# Replacements in a minibinder against a carboxymuconolactone decarboxylase-like protein

The target was a bacterial protein containing a carboxymuconolactone decarboxylase-like domain.

Target sequence, possibly one domain of the protein: MARIPIATRESVPEAQRAVFDEMVQGLGAVPQYGPGSVMIHVPQAHQWATALNQYLRNDSSLPKKIQELAMLVTARELDCQHIWNAHATSARQAGVPDGVVDHLRDRKDLPELAADEAAVVNYGRELFRTHRVSRGAFQSALEQFGRQGVVELGLIFGNYSMLAVLINSFDTDLPPDRTERLLPV

Starting minibinder, 65 residues: MRKLTRKERREANLREMQEVAAKKIEEFTKKYGGPDSPEFRAAFQNAMSARFGPGFPIKAFLRKR

Predicted starting complex, target first:
Amino acid sequence: MARIPIATRESVPEAQRAVFDEMVQGLGAVPQYGPGSVMIHVPQAHQWATALNQYLRNDSSLPKKIQELAMLVTARELDCQHIWNAHATSARQAGVPDGVVDHLRDRKDLPELAADEAAVVNYGRELFRTHRVSRGAFQSALEQFGRQGVVELGLIFGNYSMLAVLINSFDTDLPPDRTERLLPV
Amino acid sequence: MRKLTRKERREANLREMQEVAAKKIEEFTKKYGGPDSPEFRAAFQNAMSARFGPGFPIKAFLRKR
């Protein structure tokens, strides 16, 4: 159950109401689910977060498979049901093997990974579990994705960590229309 | 091997958004009535923003009045 009410024009900071109006017009309704329902209480911050998210989704040099896998690693490491359920299906559709998705969900030993997949998973797991990335894991990601790609990979991990923090700390509801299994926690 | 340009990646992403939106519009029309219903709009916004990120511009994907 969400810990804050659905935002209204009157509940957001007065100085940010013009941004609220602009965002809600584009959104078509005040967000009721997910991290958007939290961020819209601070419309200016939501607007900037949206711009970063749109760059990473639309303009990143990373292949779609790699973007989705990075999002899944983030969701699994932070126990974020919303992001996991939003992206497990799209990750499969983007070419992440079902065995990888299912074993990642269940914290089981992963099947043999393609080199690009291993680079993402090792990087992310080290980052989230130890708060550092070994020289080897960093070099592997650099070889697979180049300098721009490694920076964008870090931005995806960071962006989806920010979203997961909001989702988890505000207890946002899961979408009622989900088809993927929940993360065991 | 394969190298999609930035333009090609944008076009592929837009096509995916359009395909998913069309499926969700059909599904939620059955459940909640047309896009004028508040329940439809809430469900559609939720589904699209969950998959494509907060701030997804659902208005651009709903049919005109």

The site on the target included exposed backbone from Gln25 to Ala29, a nonpolar patch around Met39 and Ala49, a polar stretch from Arg57 to Lys64, and a loop carrying Asp177. All complex structures and binding effects described here were computed, not measured. Each mutant was made from the best design so far, called the template, and compared with it.

## R9E and E16A

Per the model, binding after R9E and E16A moved sharply downward. In the binder's first helix, Arg9 had hydrogen-bonded to the backbone of target Ser60 and Ser61, and Glu16 had formed a salt bridge with target Lys64. Glutamate cannot donate those hydrogen bonds and alanine has no charge, so either replacement could explain why the mutant had no reliable pose.

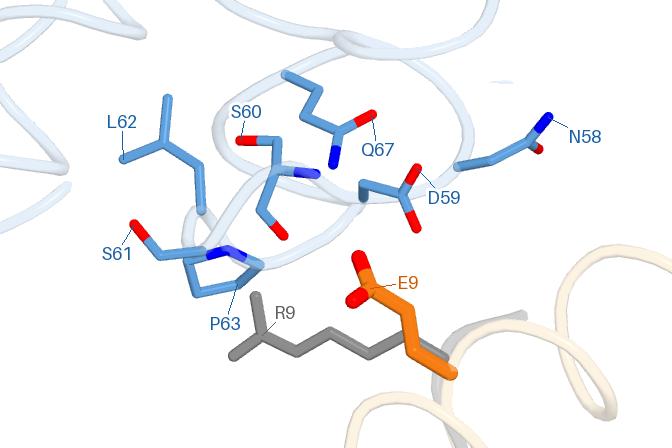
R9E laid onto the template's pose near target Ser60 and Ser61, with the old side chain gray, the new one orange and target residues blue. These views use one predicted model apiece and draw its polar contacts as dashes; only those that persist from model to model count as bonds in the text.

## R9S and R10Y

The R9S and R10Y changes badly hurt predicted binding. Serine was probably too short to reach the target backbone as Arg9 had, and tyrosine could not reproduce the salt bridge from binder Arg10 to target Asp59. With both arginines gone, the binder could not be placed with confidence.

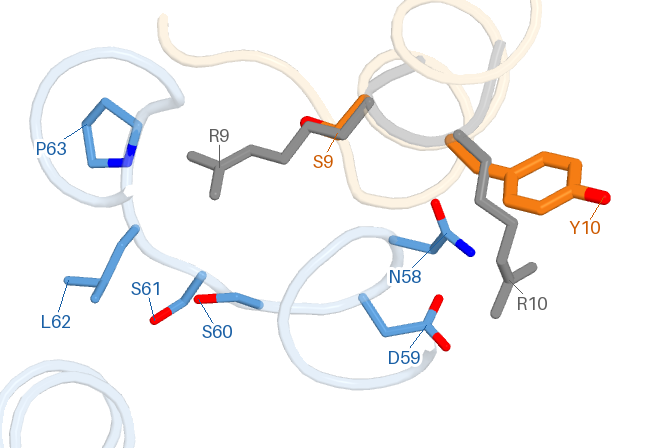
R9S and R10Y laid onto the template's pose beside target Asp59, Ser60 and Ser61.

## R10S and P57D

For R10S with P57D, the computed verdict was a loss. Serine removed the charge that had paired with target Asp59, while aspartate replaced a rigid loop proline that had only grazed target Gly26. The bound arrangement became uncertain, and the two effects could not be separated.

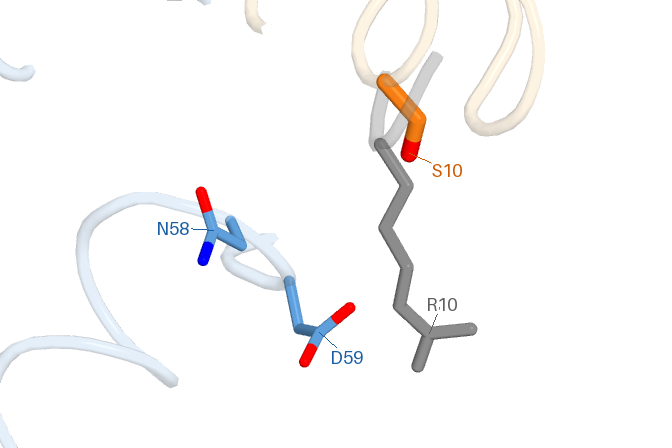
R10S beside target Asn58 and Asp59.

## R10S and A50L

It seemed that R10S and A50L left predicted affinity far lower. The partner for target Asp59 was again missing. In the binder's second helix, Ala50 had lightly touched target His82, Ala86 and His87, where leucine may have been too bulky, though there was no dependable pose to confirm this.

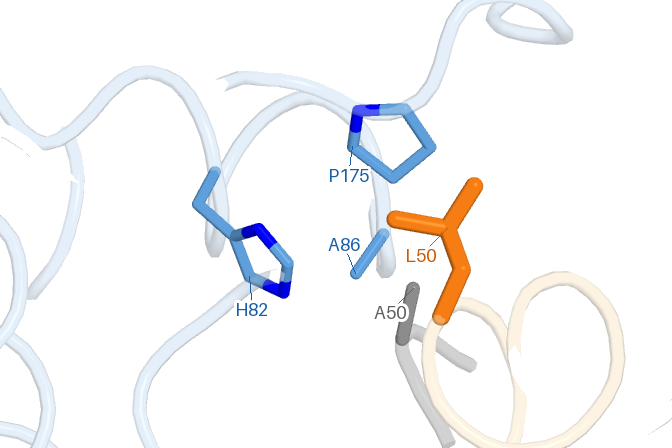
A50L near target His82, Ala86 and Pro175.

## N46G and P54I

Modelled binding moved upward after N46G and P54I, and this mutant became the template. In the binder's loop, Pro54 had rested against target Met39 and Leu163, whereas Ile54 lay against Met39 and Ala49. In the second helix, Gly46 gave up most of the packing that Asn46 had made with target Tyr33 and Pro175.

Elsewhere, binder Ala42, Ile58 and Lys59 gained contacts with target Gln32, Leu27 and Gly28, respectively, while binder Gln45 lost its hydrogen bonds to the target backbone. A branched hydrocarbon plausibly suited the nonpolar patch, but neither replacement was tested alone.

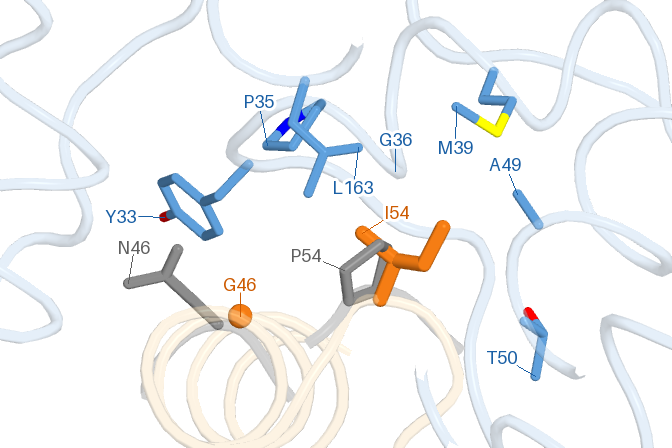
P54I and N46G with target Tyr33, Met39, Ala49 and Leu163.

## R51H and F52Y

The R51H and F52Y changes in the second helix hurt predicted binding. Binder His51 kept the contacts with target Arg57 and Ser90, but hydrogen-bonded to the backbone of target Ala86 instead of reaching Gln93 as the longer arginine had. Binder Tyr52 lacked the backbone hydrogen bond that Phe52 had made to target Arg57, and binder Asn13 also lost its bond to that residue. This thinner polar network may explain the decline.

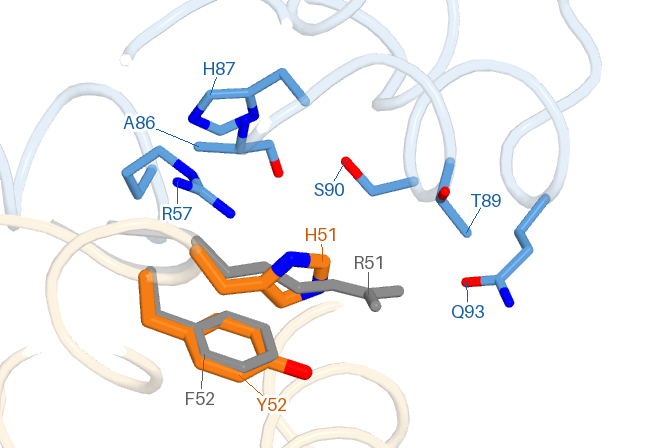
R51H and F52Y among target Arg57, Ala86, Ser90 and Gln93.

## G55A and I58R

G55A with I58R was assessed as a large predicted loss. Binder Gly55 had sat in the loop, just touching target Leu27, Thr50 and Gln54. Ile58, in the binder's third helix, had packed against target Gly28 and shared a backbone hydrogen bond with Leu27. No convincing complex emerged, perhaps because alanine restricted the loop or because arginine brought a charge to a snug, uncharged contact.

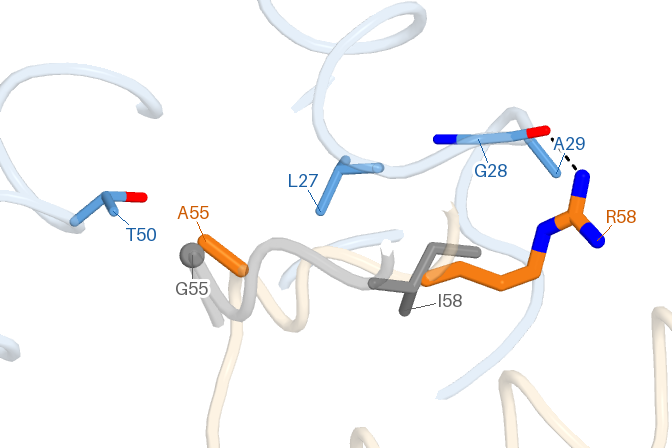
I58R and G55A near target Leu27, Gly28 and Thr50.

## F56R and K59I

F56R and K59I appeared to leave computed affinity lower. In the binder's loop, Phe56 had only brushed target Leu27, and Arg56 gained a hydrogen bond to target Gln54. However, binder Lys59 had bonded to the backbone of target Gln25 and packed against Gly28, whereas nonpolar Ile59 made little contact. Binder Asn13 also lost its bond to target Arg57. These losses probably outweighed the new contacts.

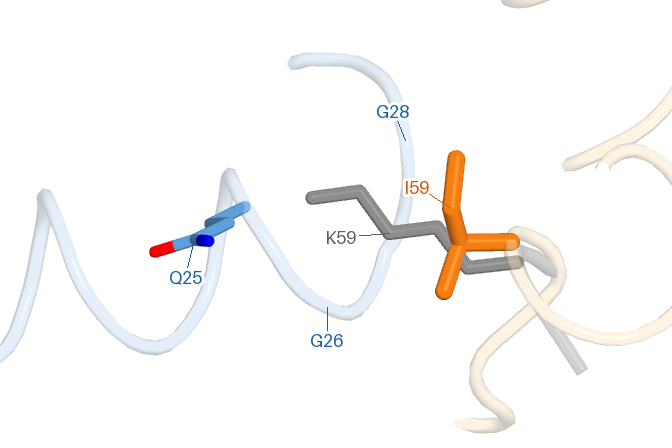
K59I beside target Gln25, Gly26 and Gly28.

## F56M and I58M

Per the model, binding after F56M and I58M moved downward. Binder Met56 remained peripheral, like the phenylalanine before it. Binder Met58 packed against target Leu27 as well as Gly28, and its backbone hydrogen bond shifted from Leu27 to Gly26. Binder Lys59 lost its packing on target Gly28, but the contacts did not clearly explain the result.

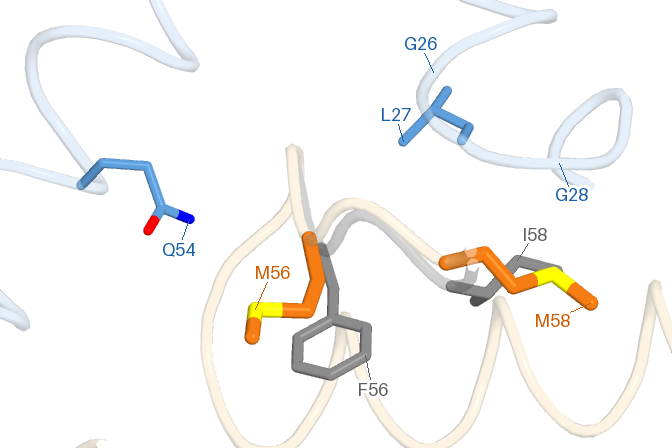
I58M and F56M with target Gly26, Leu27, Gly28 and Gln54.

## E27D and G55P

The E27D and G55P changes severely hurt modelled binding. Glu27, in the binder's first helix, had lain near the like charge of target Asp177, and aspartate kept that negative charge. Proline at binder position 55 would exclude many backbone shapes open to glycine. As with the mutant carrying G55A, no reliable pose was found, suggesting that the loop needed glycine, although neither mutant isolated that position.

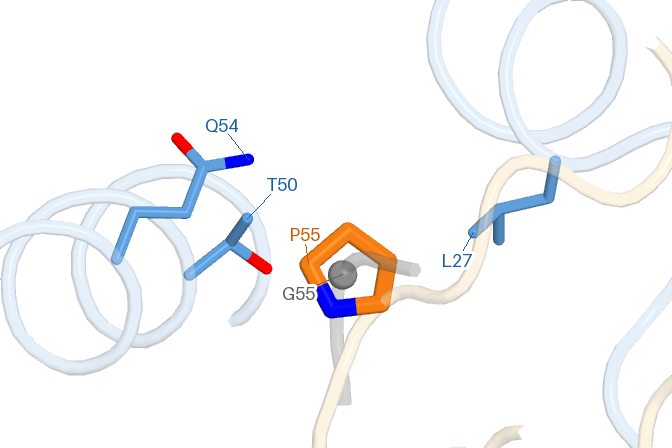
G55P near target Leu27, Thr50 and Gln54.

## A50H and I54R

The computed verdict on A50H with I54R was a heavy loss. The backbone of binder Ala50 had hydrogen-bonded to target His87, a close approach that histidine, like leucine earlier, may have obstructed. Arginine introduced a charge where binder Ile54 had met nonpolar target Met39 and Ala49. Either could account for the lack of a trustworthy pose.

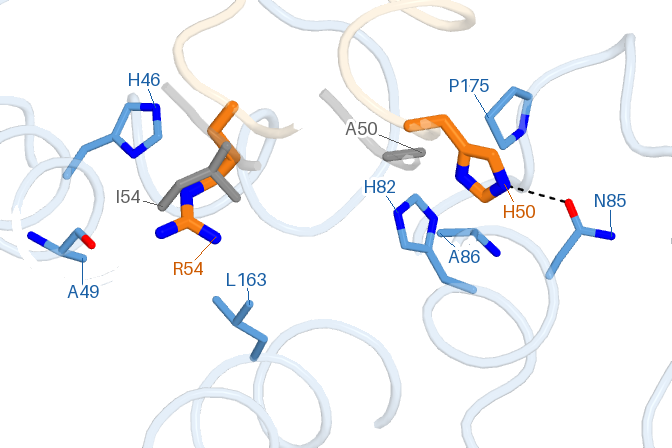
I54R and A50H among target His46, Ala49, His82 and Ala86.

## E16F and Y32Q

It seemed that E16F and Y32Q, both in the first helix, left predicted affinity much lower. The mutant could not be confidently positioned. Phenylalanine could not form the salt bridge to target Lys64, whereas binder Tyr32 had only skimmed target Pro176, so the missing charge was the likelier, though unproven, cause.

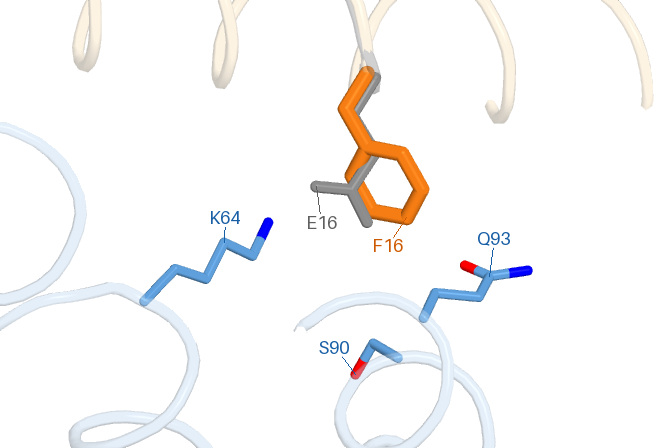
E16F laid onto the template's pose near target Lys64, Ser90 and Gln93.

## A47V and I58V

Per the model, binding after A47V and I58V moved upward, and both were carried forward. In the binder's second helix, Ala47 had grazed target Asp177, and Val47 extended that light contact to Pro175 and Pro176. Binder Val58 packed against target Leu27 and Gly28, with its backbone bond moving to Gly26. Binder Gln45 and Lys59 gained bonds to the backbone of target Ala29 and Gly26, respectively.

Met58 had made the same contacts as Val58 in a mutant that fared worse, so those contacts alone did not explain the gain. Valine's compactness or the accompanying replacements may have made the difference.

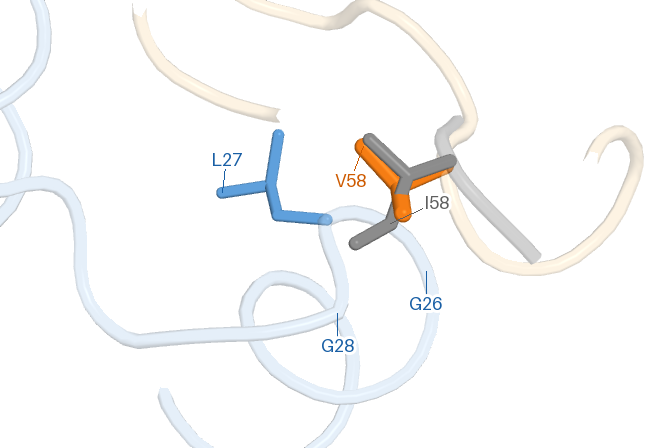
I58V beside target Gly26, Leu27 and Gly28.

## E27K and K59T

The E27K and K59T changes helped predicted binding, and this mutant became the template. Binder Glu27 had by then no steady contact, whereas Lys27 packed against target Asp177 and formed a salt bridge with it. Binder Thr59 kept lysine's packing and backbone bond with target Gly26, and added hydrogen bonds to the backbone of Gln25, Gly26 and Gly28. Both the complementary charge and the short hydroxyl side chain plausibly contributed.

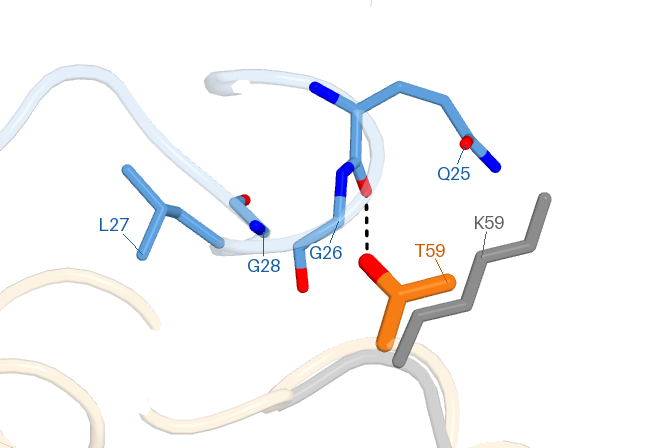
K59T with target Gln25, Gly26, Leu27 and Gly28.

## A42V and A60E

For A42V with A60E, the computed verdict was neutral, and the template stayed. In the binder's second helix, Val42 added target Tyr33 to alanine's contact with Gln32. Position 60, in the third helix, had no lasting contact before or after. Binder Lys24 gained packing against target Asp177, while binder Arg41 lost a hydrogen bond to target Gly28.

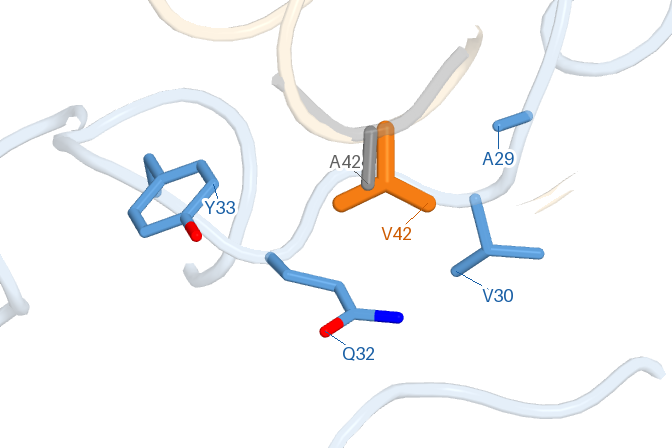
A42V near target Ala29, Val30, Gln32 and Tyr33.

## K7E and A42V

K7E and A42V appeared to leave predicted affinity about where it was, and neither was kept. Position 7, in the binder's first helix, did not steadily engage the target with either charge. Binder Val42 again reached target Tyr33, and binder Lys24 again packed against target Asp177, with no evident benefit.

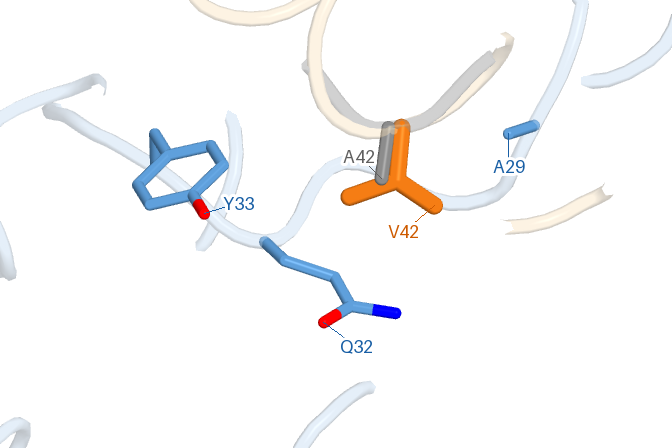
A42V beside target Ala29, Gln32 and Tyr33.

## The final design and what the predictions favored

The best design carried E27K, N46G, A47V, P54I, I58V and K59T. It was predicted to bind far better than the start, with a confidently modelled interface.

Final sequence: MRKLTRKERREANLREMQEVAAKKIEKFTKKYGGPDSPEFRAAFQGVMSARFGIGFPVTAFLRKR

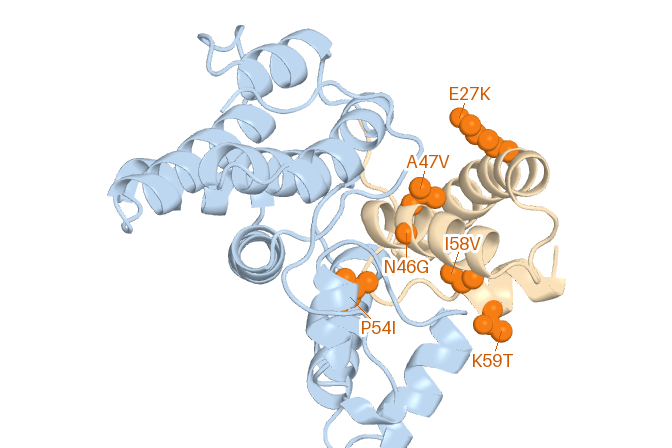
The final complex, with the target pale blue, the binder pale orange and side chains that differ from the start as orange spheres.

The predictions favored a binder whose first helix complemented the target's polar groups: Arg9 for the backbone of target Ser60, Arg10 for target Asp59, Asn13 for target Arg57 and Asn58, Glu16 for target Lys64, and Lys24 and Lys27 for target Asp177. In the second helix they favored a small Ala50, a long Arg51 reaching target Gln93, and Phe52 with its backbone bonded to target Arg57. Branched nonpolar side chains suited binder position 47 against target Pro176, position 54 against target Met39, His46 and Ala49, and position 58 against target Leu27 and Gly28. At binder position 59, a short hydrogen-bond donor suited the exposed target backbone.

The predictions disfavored mutants that removed the charges at binder positions 9, 10 or 16, enlarged Ala50, replaced Gly55 or Phe56, or put arginine at 54 or 58. Because replacements came in pairs, these preferences for single positions remained inferences.